The target is a GIY-YIG domain-containing protein from Pseudomonadota.

Target sequence: MAFWTYMLKCADGHFYVGHSDNLEARVAAHQSGTIGGYTHCRRPVVLVWSEYFSKREEAIAAERQIKGWSRAKKRALIDGDWGLISRLARSRS

Starting nanobody, numbered sequentially along the chain: QVQLVESGGGLVQAGGSLRLSCAASGSILSYRSVGWYRQAPGKQRELVAAITSLGITRYADSVKGRFTLSRDNAKNTVYLQMNSLKPEDTAVYYCNVGLFGDYWGQGTQVTVSS

Structure prediction before any mutation:
């Protein structure tokens, strides 16, 4: 079964991070406003990054990690600039 | 357990070309971000190319314009086309899936002679 961690860019320029077992449906729900909370008042939202996982626990763990990241690291993730992320994260592990 | 197998390395003269392949058991490469790394003797492993799950590609400045990363989701395979090879490209090349998994292959040796 497929699980996704994803990032939305909100109208105010901030990023929202979540996980889902149906990425397309979850993004559509955010965009239509059927999901309350953070994104509802910050529409329109745009999917800017996602990652597939075979296990829900992996998607949840990735979501937790990314939520704690700086805006710069989130932008680097979106741009595929893994060198910057890897230098900051992998060099300490 | 997931295993990654790099292939396509070898000895080539400067200016030549090689295409590296990264294959995995299961469908892991078809749905995930993938990066190509290289490590020369006595140096740290460096990222040379990456592709996100949304298809965004990024290249290290040292290989930009010479290397092209592509993905064939139907074959669960990622390729690194290396053109205009230079002796400084000599290294063991590895593929890796995403920043959130630690799945490494055995690597494939690329040696570029002058």
């Amino acid at each position: 079964m497929a699980f996704w961690t994803y990032m939305l860019k909100c109208a105010d320029g901030h990023f929202y991070v979540g996980h889902s077992d149906n990425l397309e449906a979850r993004v559509a729900a955010h965009q239509s406003g059927t999901i309350g909370g953070y994104t509802h008042c910050r529409r329109p939202v745009v999917l800017v990054w996602s990652e597939y996982f075979s296990k829900r626990e992996e998607a949840i763990a990735a979501e937790r990690q990314i939520k704690g990241w700086s805006r710069a690291k989130k932008r680097a993730l979106i741009d595929g600039d893994w060198g910057l992320i890897s230098r900051l994260a992998r060099s300490r592990s | 357990q997931v295993q990654l197998v790099e292939s396509g390395g070898g000895l080539v003269q400067a200016g030549g070309s090689l295409r590296l392949s990264c294959a995995a058991s299961g469908s892991i490469l078809s749905y995930r971000s993938v990066g190509w790394y290289r490590q020369a003797p006595g140096k740290q492993r460096e990222l040379v190319a990456a592709i996100t799950s949304l298809g965004i590609t990024r290249y290290a400045d040292s290989v930009k314009g010479r290397f092209t990363l592509s993905r064939d989701n139907a074959k669960n395979t990622v390729y690194l086309q290396m053109n205009s090879l230079k002796p400084e490209d000599t290294a063991v090349y590895y593929c890796n899936v995403g920043l959130f998994g630690d799945y490494w292959g055995q690597g494939t040796q690329v040696t570029v002679s002058s």

All structures and binding effects described here come from computation rather than measurement.

## Mutant 1: Ser53 and Leu99

What p.Ser53Asn and p.Leu99Trp produce together is weaker predicted binding than in the starting nanobody, which remains the template. There, binder Ser53 in CDR2 hydrogen-bonds to target Ser50, and binder Leu99 in CDR3 rests against target Trp82. The mutant cannot be placed reliably. Either larger side chain may crowd its site, but their effects cannot be separated.

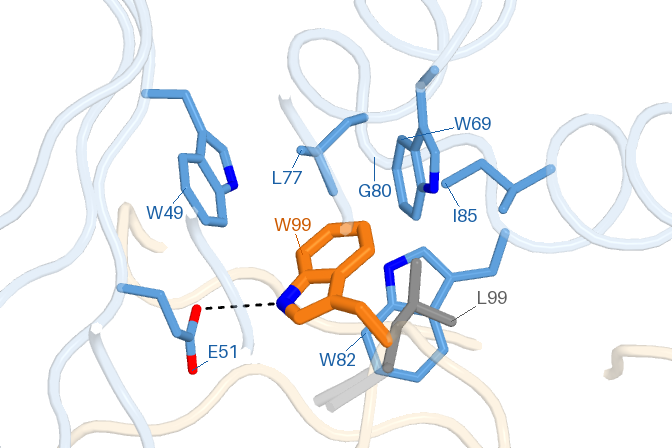
The p.Leu99Trp site, with the old side chain gray, the new one orange and target residues, including Trp49, Trp69 and Trp82, blue. These views use one predicted model apiece and draw its polar contacts as dashes; the text follows the consensus of the predictions, so the two can differ.

## Mutant 2: Arg32 and Ser33

The CDR1 pair p.Arg32Tyr and p.Ser33Ala appears to impair modelled binding and is dropped. Binder Arg32 forms a salt bridge with target Glu51, to which binder Ser33 hydrogen-bonds through both backbone and side chain. No dependable pose emerges for the mutant, but removing a positive charge and a hydroxyl plausibly leaves that carboxylate short of partners.

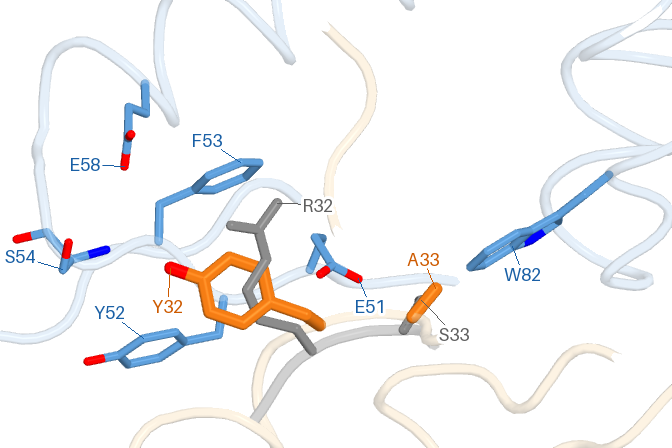
Substitutions p.Arg32Tyr and p.Ser33Ala, laid onto the template pose beside target Glu51, Tyr52 and Trp82.

## Mutant 3: Asp102

The predicted outcome of p.Asp102Asn for target engagement is essentially no change, and the template stands. Neither the acid nor the amide keeps a lasting target contact from this CDR3 position, so the charge seems unimportant here.

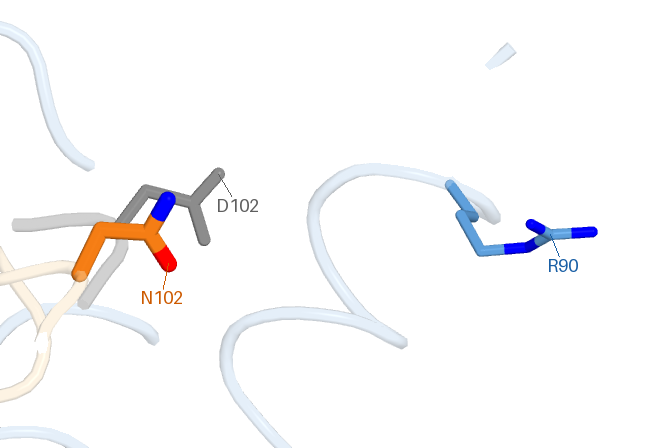
The p.Asp102Asn site with target Arg90.

## Mutant 4: Gly98

Substitution p.Gly98Pro is computed to make the nanobody bind better, and this mutant becomes the template. Binder Gly98 in CDR3 only grazes target Trp82, whereas proline lays its ring against the indole. Proline also restricts the backbone, which may hold the loop in a suitable shape. The gain comes although binder Leu99 loses its packing with target Trp82, as does binder Arg58 with target Gly80.

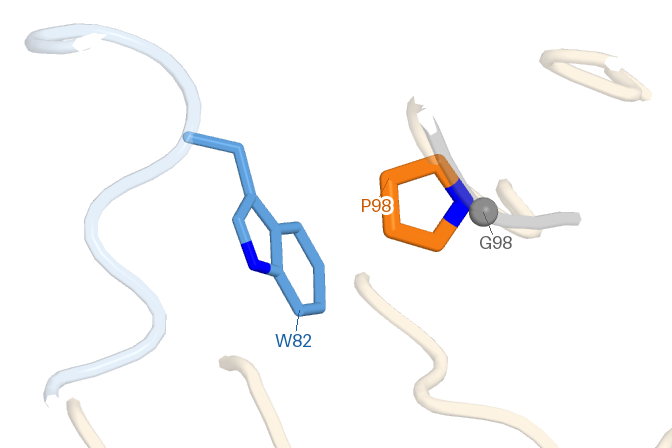
The p.Gly98Pro site with target Trp82.

## Mutant 5: Leu54, Phe100 and Asp102

The mutant combining p.Leu54Gln, p.Phe100Pro and p.Asp102Asn is expected to gain affinity, and all three substitutions enter the template. In CDR3, binder Phe100 lies against target Trp49, Phe53, Ala62, Ile66 and Trp69. The compact proline keeps target Phe53 and Ala62 and adds the helical residues Glu58 and Ala61. In CDR2, binder Gln54 gives up leucine's packing with target Leu47, Val48 and Trp49 and only brushes target Ser50. Binder Asn102 just reaches target Gln65.

The pose shifts as well. Binder Arg32 transfers its salt bridge from target Glu51 to Glu58, and binder Leu99 now lies among the target's Trp49, Ile66, Trp69 and Trp82. This mutant alone cannot show which substitution is responsible.

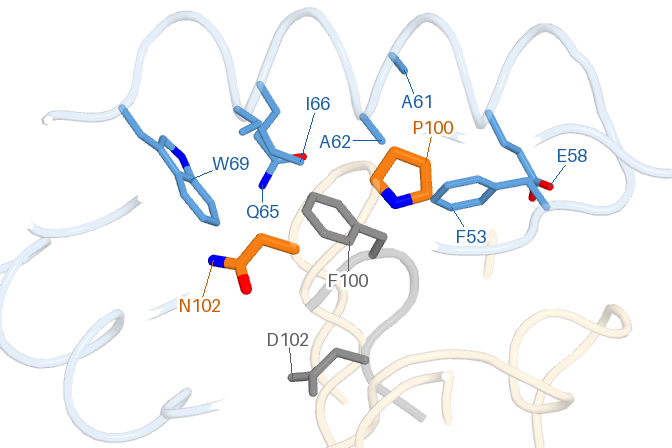
Substitutions p.Phe100Pro and p.Asp102Asn with target Phe53, Glu58, Ala61, Ala62 and Gln65.

## Mutant 6: Ser33, Leu99 and Gly101

Together, p.Ser33Trp, p.Leu99His and p.Gly101Thr produce much weaker predicted binding and are discarded. In the template, binder Ser33 bonds to target Glu51, binder Leu99 occupies the hydrophobic patch, and the backbone of binder Gly101 hydrogen-bonds to target Gln65. Without a trustworthy mutant pose, bulk at 33, polarity at 99 and backbone strain at 101 all remain possible causes.

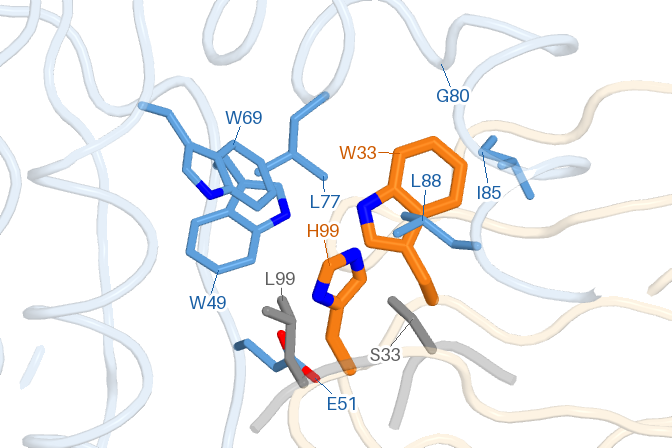
Substitutions p.Leu99His and p.Ser33Trp with target Trp49, Glu51 and Trp69.

## Mutant 7: Pro98

Substitution p.Pro98Ile appears to impair modelled binding severely, so proline stays. Isoleucine preserves the backbone hydrogen bond to target Gln65 and the packing with target Trp82, and even adds target Trp69, although binder Leu99 loses Trp82. These contacts hardly explain so large a loss; proline's constraint on the loop may matter more than added surface.

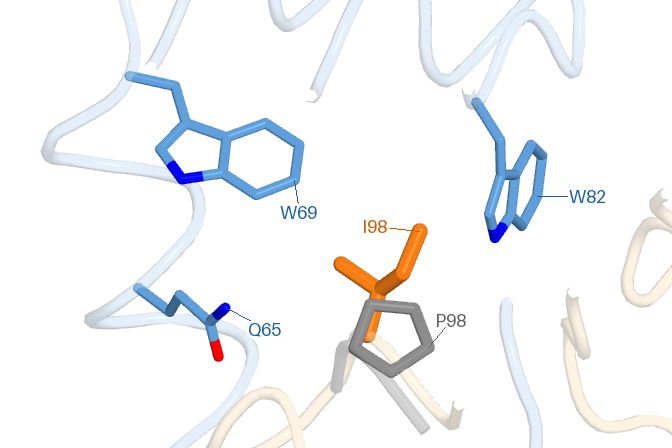
The p.Pro98Ile site with target Gln65, Trp69 and Trp82.

## Mutant 8: Arg58

For target engagement, the computed outcome of p.Arg58Lys is a large loss, and the template is unchanged. Binder Arg58 in CDR2 hydrogen-bonds to the backbone of target Asp79 and Gly80 and lies against the latter. The mutant's placement is uncertain. Lysine keeps the charge, but probably cannot span neighboring carbonyls as the flat guanidinium group can.

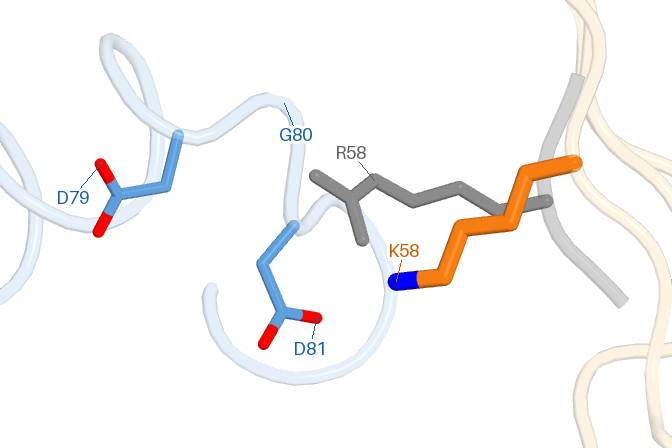
The p.Arg58Lys site with target Asp79, Gly80 and Asp81.

## Mutant 9: Ser33, Ser53 and Leu99

Combining p.Ser33Asn, p.Ser53Lys and p.Leu99Tyr is predicted to make the nanobody bind far worse, and none is kept. The binder's serines hydrogen-bond to the target strand at Glu51 and Ser50, while its leucine sits among target tryptophans. Larger side chains may not fit these sites, although no reliable pose is available to single one out.

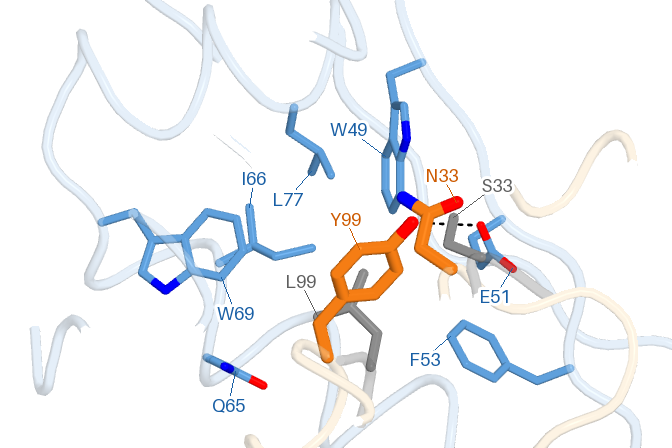
Substitutions p.Leu99Tyr and p.Ser33Asn with target Trp49, Glu51, Ile66 and Trp69.

## Mutant 10: Arg58

The p.Arg58Ile mutant is expected to lose affinity sharply and is set aside. Its pose is unresolved, but an isoleucine side chain cannot donate arginine's hydrogen bonds to target Asp79 and Gly80. Taken with lysine, this suggests that neither charge nor hydrophobic bulk alone suffices.

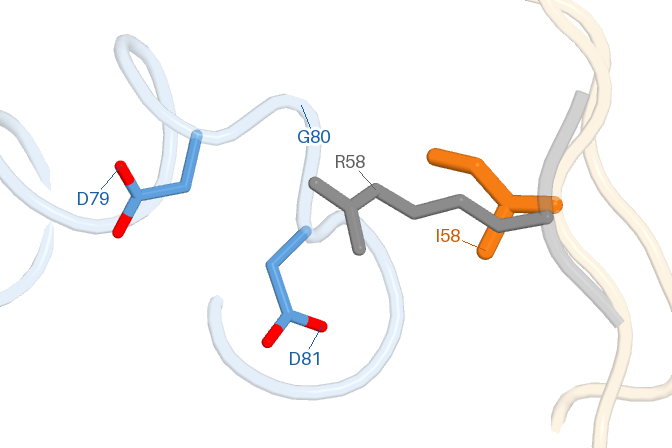
Substitution p.Arg58Ile, laid onto the template pose beside target Asp79, Gly80 and Asp81.

## Mutant 11: Thr52 and Arg58

What p.Thr52Ser and p.Arg58Lys produce is much weaker computed binding, and the template holds. Binder Thr52 in CDR2 only skims target Gly80, and the mutant has no well-defined pose. Since p.Arg58Lys alone causes a large loss, it probably accounts for this one, with no evident rescue by serine.

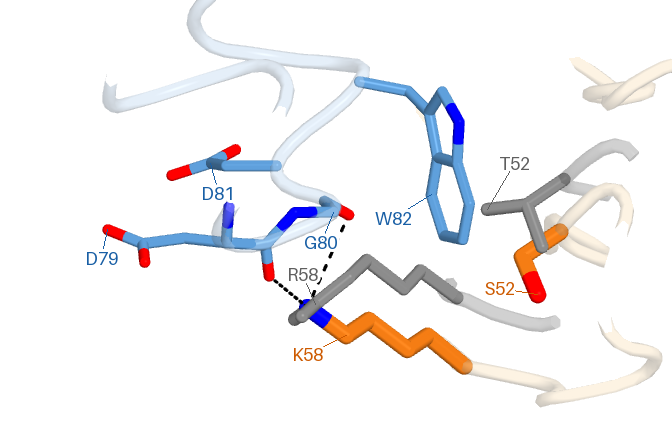
Substitutions p.Arg58Lys and p.Thr52Ser with target Asp79, Gly80, Asp81 and Trp82.

## Mutant 12: Thr52

Substitution p.Thr52His appears to impair predicted binding and is not retained. Where threonine lightly touches target Gly80, histidine hydrogen-bonds to the backbone of target Ser50. Binder Arg58, however, loses its bond to target Asp79, so the new interaction may come at the cost of a more useful one.

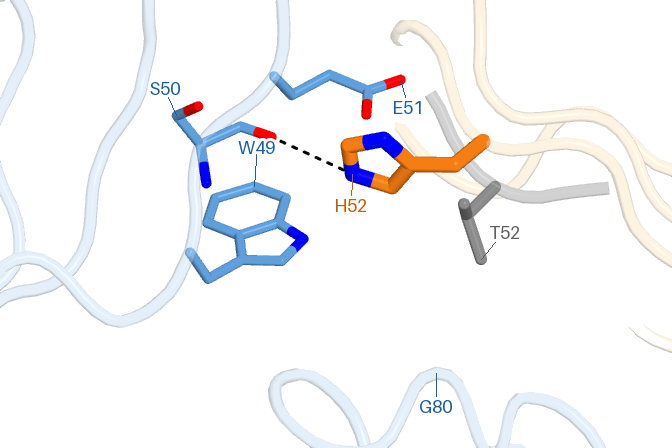
The p.Thr52His site with target Trp49, Ser50, Glu51 and Gly80.

## Mutant 13: Asn102

The modelled outcome of p.Asn102Gln is a large loss of engagement, so asparagine remains. Binder Asn102 has only marginal contact with target Gln65, and the mutant cannot be positioned with confidence. The contacts do not explain why an extra methylene costs so much.

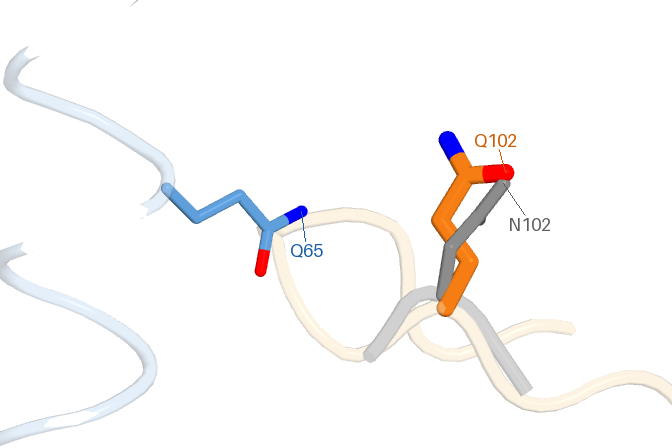
Substitution p.Asn102Gln, laid onto the template pose beside target Gln65.

## Mutant 14: Ile28 and Leu29

The CDR1 pair p.Ile28Asp and p.Leu29Ile is predicted to make the nanobody bind better, and both join the template. Binder residue 28 trades a glancing contact with target Glu58 for one with target Ser54, while binder residue 29 has no persistent contact in either form.

The new interactions arise elsewhere: binder Ser27 hydrogen-bonds to target Glu58, binder Arg32 packs against target Glu51, and binder framework Tyr37 meets target Ser86. The benefit may therefore be indirect, through an adjustment of CDR1, and cannot be assigned to either substitution.

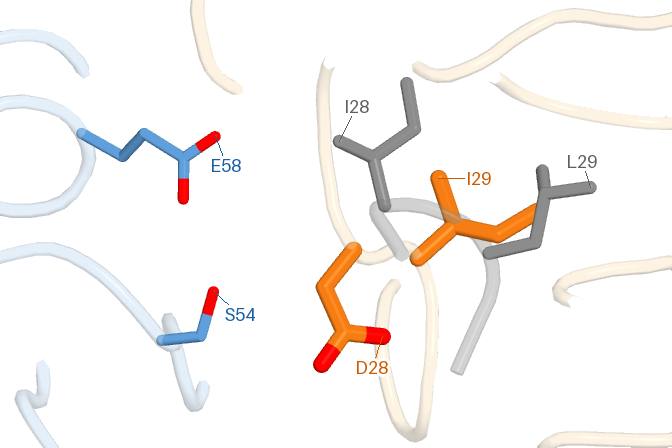
Substitutions p.Ile28Asp and p.Leu29Ile with target Ser54 and Glu58.

## Mutant 15: Pro98

The p.Pro98Glu mutant is expected to lose affinity and is not adopted. Glutamate retains proline's contacts, adds a side-chain hydrogen bond to target Gln65 and reaches target Trp69, while binder Leu99 parts from target Phe53. Glycine, isoleucine and glutamate all fall short of proline, which supports a role for backbone restraint.

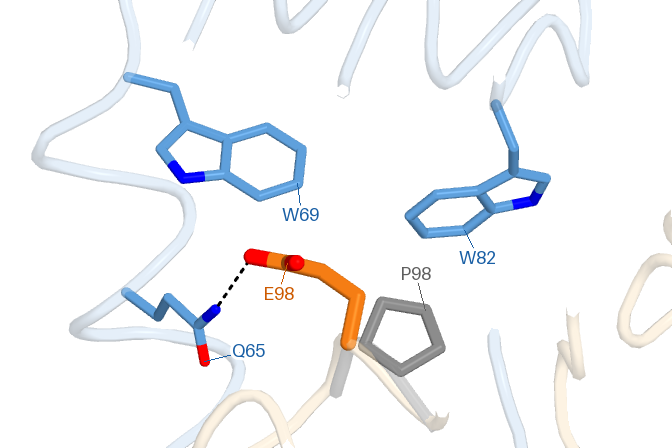
The p.Pro98Glu site with target Gln65, Trp69 and Trp82.

## Mutant 16: Pro100

The reversion p.Pro100Phe produces much weaker predicted binding, and the template keeps proline. Phenylalanine regains target Trp49, Ile66 and Trp69 but leaves target Glu58 and Ala61. The pose moves, breaking the salt bridge from binder Arg32 to target Glu58 and the framework contacts with target Gly83 and Ser86. This isolates binder Pro100 as important in the present template, probably because it permits a better seating of the whole nanobody.

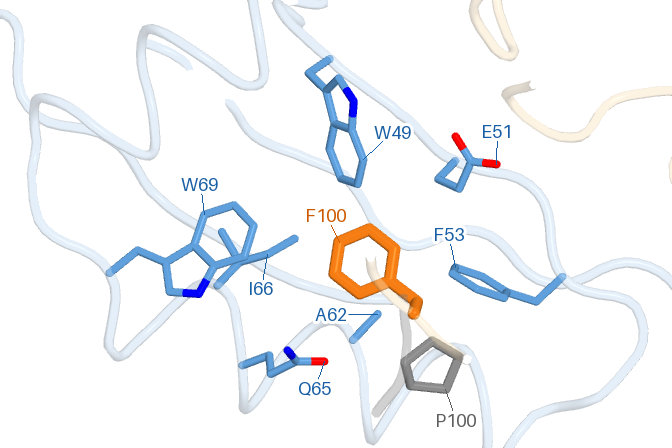
The p.Pro100Phe site with target Trp49, Phe53, Ala62, Ile66 and Trp69.

## The resulting design

Mutant 14 is the best overall, with far better predicted binding than the start. It carries p.Ile28Asp, p.Leu29Ile, p.Leu54Gln, p.Gly98Pro, p.Phe100Pro and p.Asp102Asn.

Final sequence: QVQLVESGGGLVQAGGSLRLSCAASGSDISYRSVGWYRQAPGKQRELVAAITSQGITRYADSVKGRFTLSRDNAKNTVYLQMNSLKPEDTAVYYCNVPLPGNYWGQGTQVTVSS

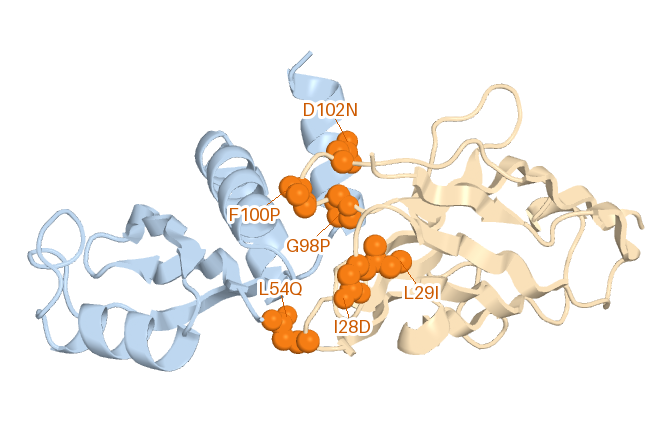
The whole final complex, with the target pale blue, the binder pale orange and side chains that differ from the start as orange spheres.

## What the target asks of a binder

The predictions favor a compact, restrained CDR3. Binder Pro98 meets target Trp82, binder Leu99 fills the hydrophobic patch around target Trp49, Ile66 and Trp69, and binder Pro100 fits against target Phe53, Ala61 and Ala62. The loop's backbone at Pro98 and Gly101 hydrogen-bonds to target Gln65.

Around this core they favor specific polar partners: small serines at binder positions 33 and 53 for the target's Ser50–Glu51 strand, binder Arg32 and Ser27 for target Glu58, and binder Arg58 for the backbone of target Asp79 and Gly80. Binder Asp28 and Ile29 are favored as a pair.

In the binder, the predictions argue against replacing Pro98, Pro100 or Arg58, even when the replacement adds contacts or conserves charge, and against histidine at 52 or glutamine at 102. Larger residues at 33, 53 and 99 also look unfavorable, although that evidence comes only from combined substitutions.